# Editing a minibinder against a Bacillaceae RepL domain protein

The target was the plasmid replication protein RepL domain-containing protein from Bacillaceae.

Target sequence: MIGYNDFSERYSPKLMNKENRGVGMEGDLDFQKAKPFLEDILVLHGMSKGVARLLYEMIPYVNQENQIIINAFLKKELAEKTRMSKGTIDNTLTKLTEAGLFTRLDRGAYQIHSVLLEVHNLLQEKAVKVVMTYTTKDRNIESGGTT

Starting binder sequence: HLTYPEVVARARREFPEYKAIARERAKDPHVKETKVELRKLPGEIVRVTVTFKYRTEEEVEAVLAQ

Folding the sequences together gives this model.
Amino acid sequence: MIGYNDFSERYSPKLMNKENRGVGMEGDLDFQKAKPFLEDILVLHGMSKGVARLLYEMIPYVNQENQIIINAFLKKELAEKTRMSKGTIDNTLTKLTEAGLFTRLDRGAYQIHSVLLEVHNLLQEKAVKVVMTYTTKDRNIESGGTT
Amino acid sequence: HLTYPEVVARARREFPEYKAIARERAKDPHVKETKVELRKLPGEIVRVTVTFKYRTEEEVEAVLAQ
Repeated sequence: MIGYNDFSERYSPKLMNKENRGVGMEGDLDFQKAKPFLEDILVLHGMSKGVARLLYEMIPYVNQENQIIINAFLKKELAEKTRMSKGTIDNTLTKLTEAGLFTRLDRGAYQIHSVLLEVHNLLQEKAVKVVMTYTTKDRNIESGGTT
Repeated sequence: HLTYPEVVARARREFPEYKAIARERAKDPHVKETKVELRKLPGEIVRVTVTFKYRTEEEVEAVLAQ
């Protein structure tokens, strides 16, 4: 059973501290920490777990107002990093918008729900809450890691 | 535009899916607690709440050491 002797070391805080010192190398460890949270939020909104990598790869391009502009260059880069086609990315953006996790501001411009960007805060907050409100008019989903 | 019985029926149809998700997630050592609630509220409203609480790395290590 190769690797079982190193089982606890793959999840060691010491290894994570080492990789936090390298800017580009932090991404993979930070994704492993963020992945369960992103997947849980996605599943609770009726989305595929596979969208978690796409959301994670978008984070570096999000501005301080939680907005992202996905032009042709960025879409190509996201497609390469996630191994998704550009068409699949377009369909996923539409689904994220329909689920209420994104709000389309303009062509290629989206507001991202703050809960998706709280991956950093989750290391401190340790919770997610999703509220589905059903009325005679509509059904709304609201999310919050800190509230 | 649904009637109130239809609102309740929609919520009750979707609620088992949220319970199943929460039950499966509760098996993960990183998940400290799951809670799923369905409440009928005044004004012809039904509310479903799903809460997941996660363990810190230290808490996970303590659980796995047991």

All structures and effects on binding described here were computed by a prediction model, not measured in a laboratory.

## V7H+A11Q+Y54E

With V7H+A11Q+Y54E, predicted affinity fell sharply, and no reliable pose emerged. In the binder's first helix, Val7 and Ala11 had rested against target Tyr134. Binder Tyr54, on the second strand, had touched target Phe37 and hydrogen-bonded to target Asp40, which a glutamate would probably repel.

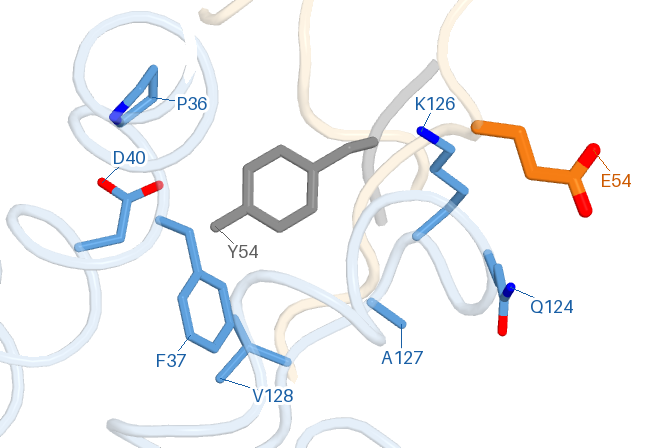
Y54E overlaid on the earlier pose near target Phe37 and Asp40, with the old side chain gray, the new one orange and target residues blue. Here and below, any dashes link polar atoms that lie close in one sampled model; only those that persist from model to model count as bonds in the text.

## V48T+E59Q

Computed binding for V48T+E59Q was essentially unaltered, so the starting design remained the current lead. On the binder's second strand, Thr48 kept valine's backbone hydrogen bond and packing with target Met132 but lost target Tyr134, while binder Arg47 gained a hydrogen bond to target Thr133. Position 59, in the binder's second helix, made no lasting contact either way.

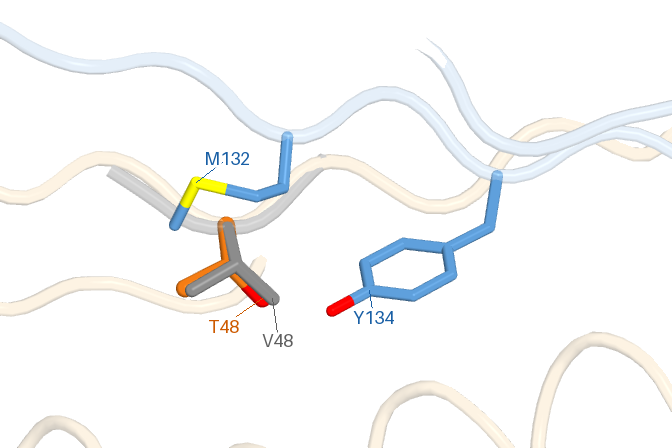
V48T beside target Met132 and Tyr134.

## H30Q+V46N+V48T

When H30Q+V46N+V48T was modelled, the binder outperformed the current lead and replaced it. Binder Asn46 kept the backbone bond to target Tyr134 and added packing against it, while Gln30, in a binder loop, brushed target Pro36. The changes around binder Thr48 and Arg47 repeated those of the previous, neutral variant, suggesting that the other edits contributed.

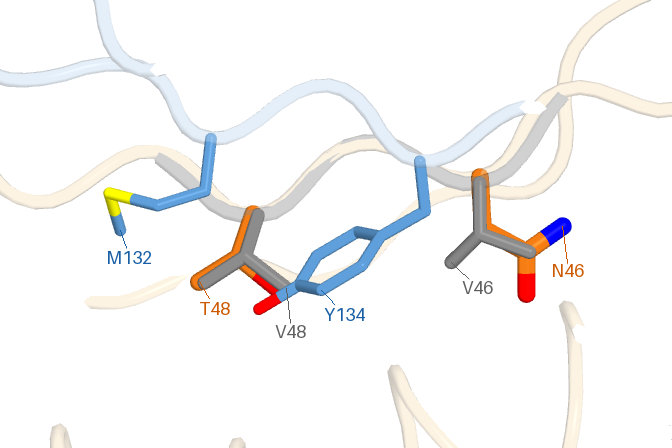
V48T and V46N beside target Met132 and Tyr134.

## V7E+Y18E+R47N

V7E+Y18E+R47N seemed to diminish predicted affinity greatly, leaving the binder's placement uncertain. Binder Tyr18, in the first helix, had lain against target Leu44 and Met132, and binder Arg47 against target Val131. Putting charges at the packed positions 7 and 18 was plausibly costly, since carboxylates resist giving up their surrounding water.

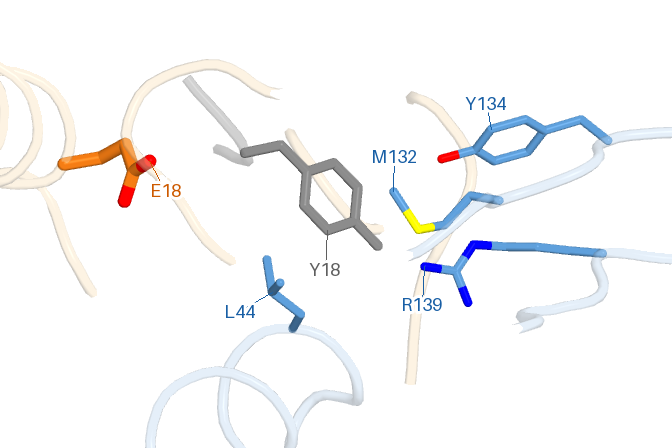
Y18E overlaid on the earlier pose near target Leu44, Met132 and Arg139.

## L2E+Y4F+Y54E

Carrying L2E+Y4F+Y54E, the binder was severely impaired in predicted binding and had no dependable pose. Binder Leu2 had bonded to target Thr136 through its backbone, and binder Tyr4 had only grazed that residue. Suspicion again fell on replacing the binder's Tyr54 ring with an acid near target Asp40, although that edit was never tested alone.

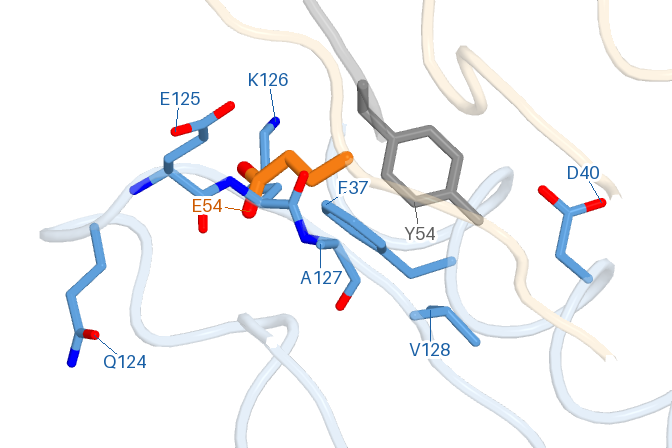
Y54E overlaid on the earlier pose near target Phe37, Asp40 and Val128.

## R47T+T51Q

With R47T+T51Q, expected affinity dropped steeply, and the binder could not be placed reliably. Binder Thr51 had scarcely met the target, whereas binder Arg47 had reached target Val131 and Thr133. Threonine may have been too short to preserve arginine's contacts.

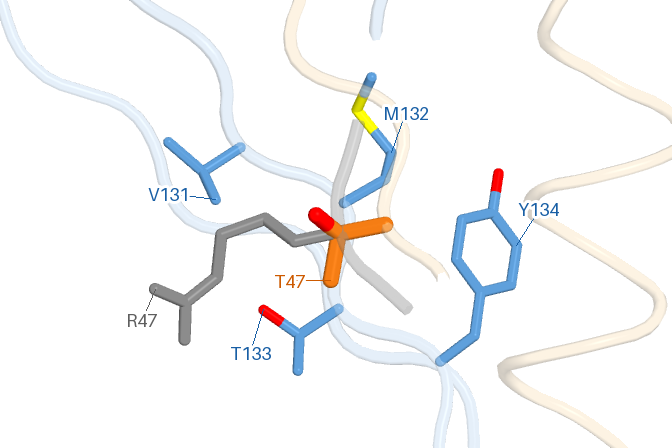
R47T overlaid on the earlier pose near target Val131 and Thr133.

## P16A+T56S+E59Q

Computed binding for P16A+T56S+E59Q was tighter, and the variant became the current lead. None of these positions had steadily touched the target, and binder Ala16 still did not. Now the binder's loop residue Ser56 met target Gln124, while target Glu125 gained a hydrogen bond from binder Gln59 and a salt bridge from binder Lys32. Removing a negative charge near that glutamate plausibly helped, though E59Q had brought no gain alongside V48T earlier.

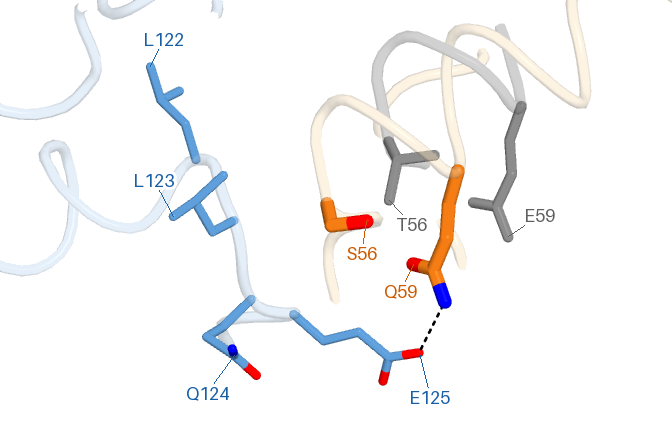
T56S and E59Q beside target Gln124 and Glu125.

## R12E+E33S

Assessed by prediction, R12E+E33S outperformed the current lead and was carried forward. Neither binder position, 12 in the first helix or 33 in the first strand, held a steady target contact before or after. Binder Glu14 lost its packing against target Arg139, but the contacts did not explain the gain.

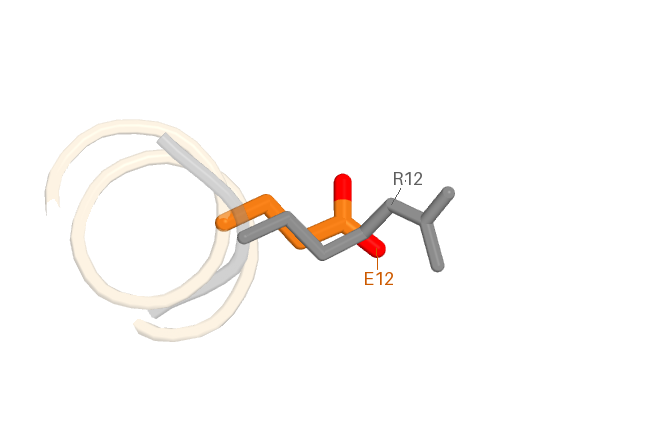
R12E, with no target residue near enough to draw.

## E14D+D28A+E57P

E14D+D28A+E57P appeared to weaken modelled affinity drastically, and no trustworthy pose remained. Binder Glu14 had hydrogen-bonded to target Tyr134 and paired with target Arg139, links that the shorter aspartate might not reach. Proline could reproduce neither binder Glu57's salt bridge with target Lys33 nor, perhaps, its backbone bond with target Leu122. Binder Asp28 had been peripheral.

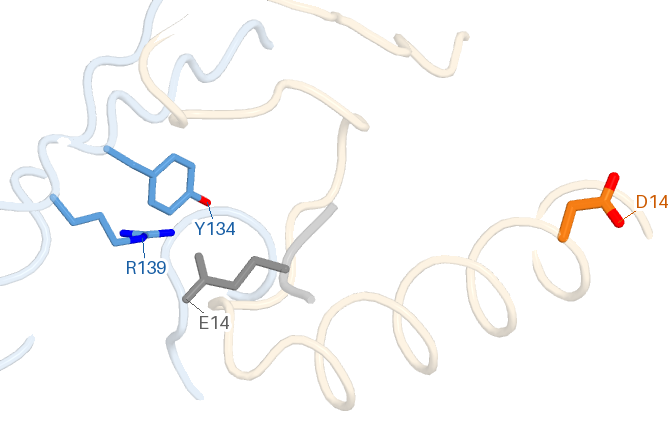
E14D overlaid on the earlier pose near target Tyr134 and Arg139.

## T48I+K53E

Carrying T48I+K53E, the binder was predicted to bind less well than the current lead. Binder Ile48 added contact with target Tyr134, and binder Glu53, like the lysine before it, only skimmed target Lys126. Elsewhere, binder Glu57 let go of target Leu122, so the extra hydrophobic contact may have been outweighed by distant losses.

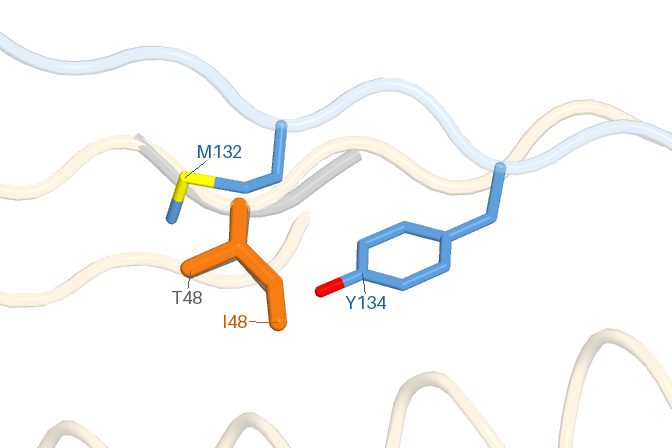
T48I beside target Met132 and Tyr134.

## Y18F+V31F+R47M

With Y18F+V31F+R47M, predicted affinity fell a long way. Binder Phe18 kept tyrosine's packing but, lacking the hydroxyl, lost hydrogen bonds to target Arg139 and the target Leu44 backbone. Binder Met47 likewise stayed against target Val131 but lost the bond to target Thr133. New packing of binder Phe31 against target Pro36 apparently could not compensate.

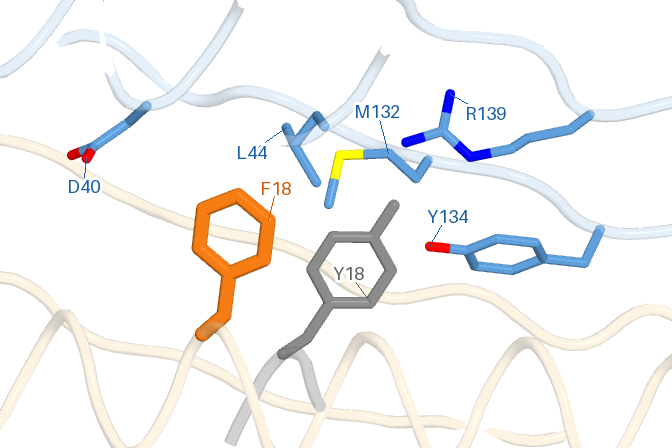
Y18F beside target Leu44, Met132 and Arg139.

## L2M+N46V+T48I

The computation for L2M+N46V+T48I gave weaker binding. Each edited position kept its backbone bond, and packing against target Tyr134 passed from binder position 46 to Ile48. Binder Arg47 lost its bond to target Thr133. Both variants with Ile48 had thus declined, hinting that threonine suited this strand better.

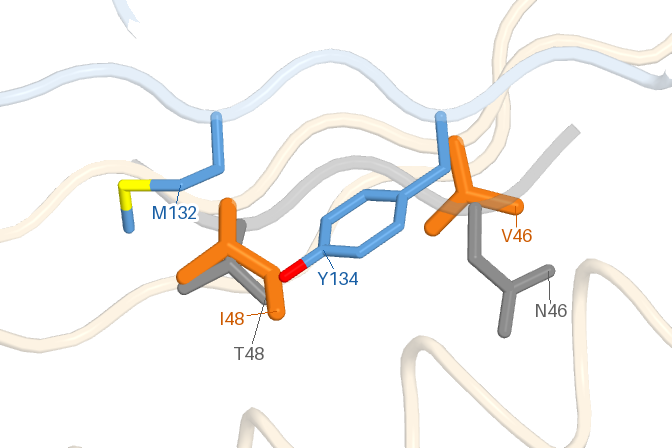
T48I and N46V beside target Met132 and Tyr134.

## Q30H+N46V+Q59E

Modelled with Q30H+N46V+Q59E, the binder fell far short of the current lead. Among these restored starting residues, Val46 still lay against target Tyr134, but His30 left target Pro36 and Glu59 left target Glu125. The binder's Lys32 salt bridge and Ser56 contact also disappeared, consistent with repulsion between the two glutamates.

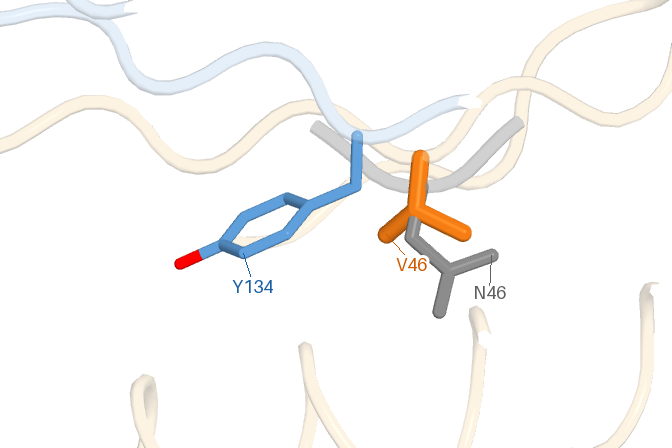
N46V beside target Tyr134.

## V7T+K53Y

V7T+K53Y seemed to cut predicted affinity heavily, and the pose shifted. Binder Thr7 touched target Thr136 but lost valine's contacts with target Tyr134 and Thr135, while binder Tyr53 settled against target Lys129. Either the more polar helix residue or the new ring could have displaced the binder.

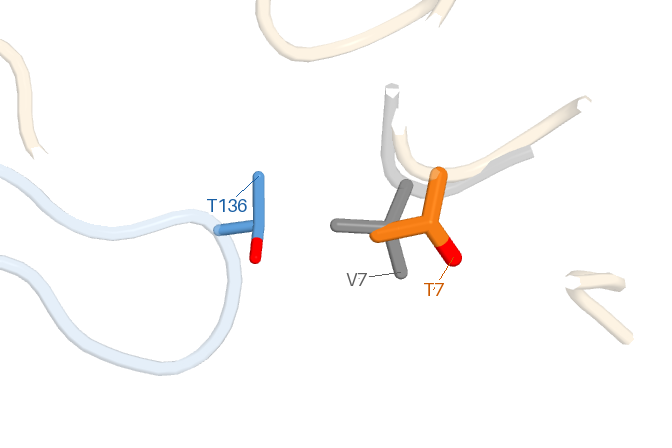
V7T near target Thr136, with the old binder overlaid on the new pose.

## Y18F+D28L+T49W

Carrying Y18F+D28L+T49W, the binder was greatly impaired in computed binding, with no credible pose. It again lacked the Tyr18 hydroxyl, and a bulky tryptophan replaced its Thr49, which had sat against target Lys129. Both seemed likelier causes than the loss of binder Asp28, which had only brushed target Pro36.

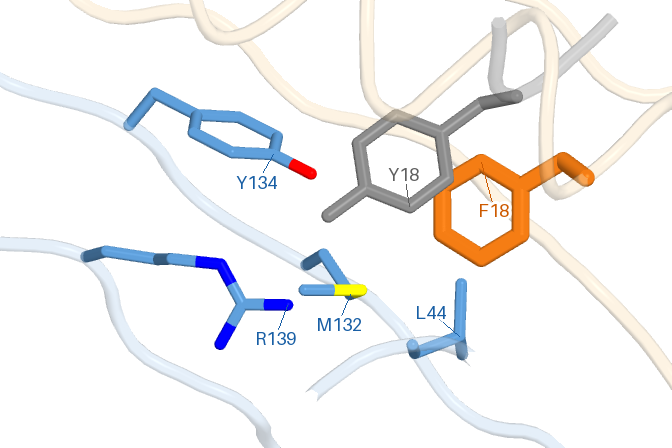
Y18F with target Leu44, Met132 and Arg139.

## R25N+F52R+E57K

With R25N+F52R+E57K, modelled affinity plunged and the pose became unreliable. Binder Arg25 had formed a salt bridge with target Asp40, and binder Phe52 had covered target Asp40 and Leu44. The edits removed that bridge, put a charge beside the leucine and set a lysine opposite target Lys33, any of which could have hurt.

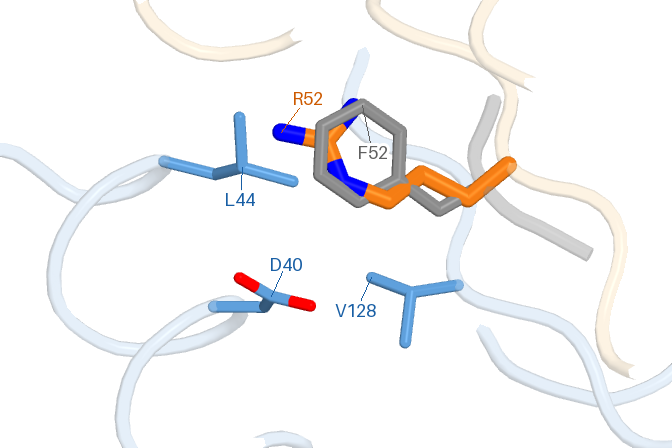
F52R overlaid on the earlier pose near target Asp40, Leu44 and Val128.

## R10P+E44D

Computed binding for R10P+E44D was weaker, and the binder moved. Binder Arg10 had leaned on target Tyr134 and Arg139 despite the like charge; its replacement held neither, and binder Asp44 remained marginal. Proline may have distorted the first helix, outweighing any relief from repulsion.

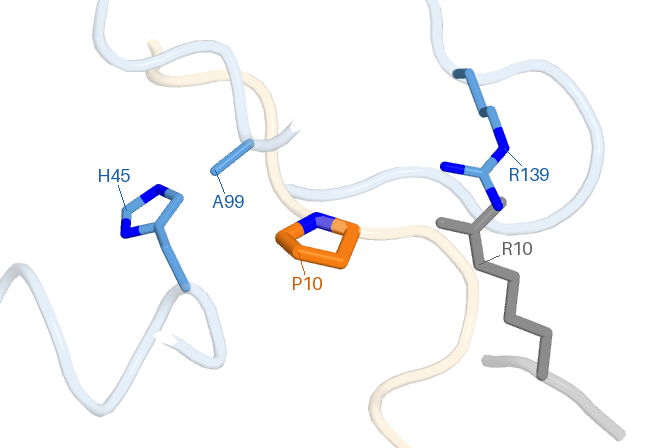
R10P with target His45, Ala99 and Arg139, the old binder overlaid on the new pose.

## E14M+T49Y

On assessment, E14M+T49Y was predicted to trail the current lead by a wide margin. Binder Met14 still touched target Tyr134 but lost glutamate's hydrogen bond and salt bridge, and binder Tyr18 also released target Arg139. Binder position 49 switched from target Lys129 to Thr133. Packing apparently could not replace the polar network.

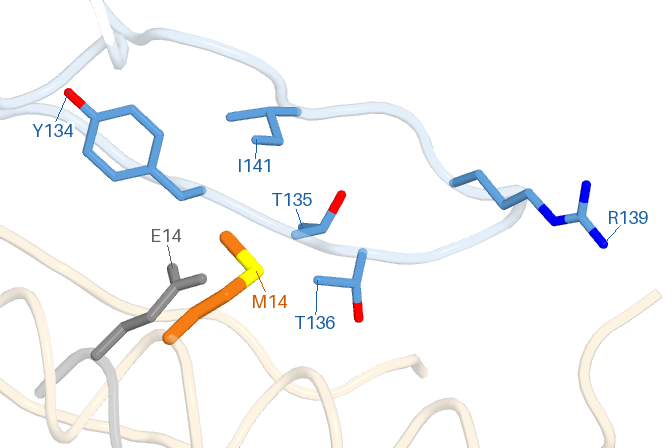
E14M beside target Tyr134 and Arg139.

## N46V+S56T+Q59E

N46V+S56T+Q59E appeared to reduce expected affinity severely. Binder Val46 retained the contacts with target Tyr134, but binder Thr56 lost target Gln124, and binder Glu59 and Lys32 both lost target Glu125. As in the other variant containing Q59E, restoring the acid probably unsettled this end of the interface.

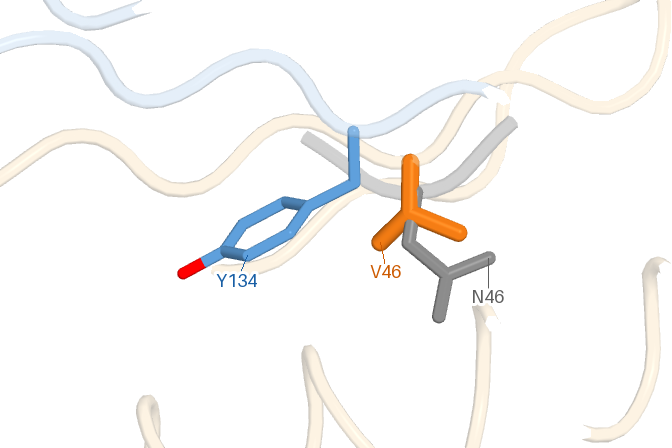
N46V beside target Tyr134.

## R12E+P16A+H30Q+E33S+V46N+V48T+T56S+E59Q

The best design combined H30Q+V46N+V48T, P16A+T56S+E59Q and R12E+E33S. It was predicted to bind far better than the starting design, through a confidently modelled interface.

Final binder sequence: HLTYPEVVARAEREFAEYKAIARERAKDPQVKSTKVELRKLPGEINRTTVTFKYRSEEQVEAVLAQ

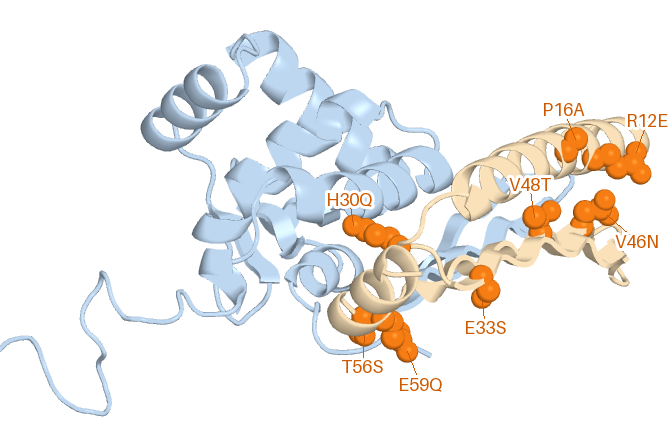
The final complex, with the target pale blue, the binder pale orange and side chains that differ from the start as orange spheres.

## What this target wants from a binder

The predictions favored a binder strand, positions 46 to 54, paired backbone to backbone with target Lys126 through Tyr134. Along it they favored small polar residues at 46, 48 and 49, arginine at 47, and aromatic rings at 52 and 54 against the target helix bearing Phe37, Asp40 and Leu44.

In the binder's first helix, the preferred set was nonpolar Val7 and Ala11 against target Tyr134, Glu14 and Tyr18 bonded to target Arg139, and Arg25 opposite target Asp40. At the other end, binder Ser56, Gln59 and Lys32 suited target Gln124 and Glu125, while binder Glu57 matched target Lys33.

The predictions disfavored acids facing target Asp40 or Glu125, charges replacing packed aromatic rings, nonpolar substitutes for hydrogen-bonding side chains, large rings at binder position 49 and prolines at helical contacts. Because edits always came in groups, each preference for a single position remained an inference.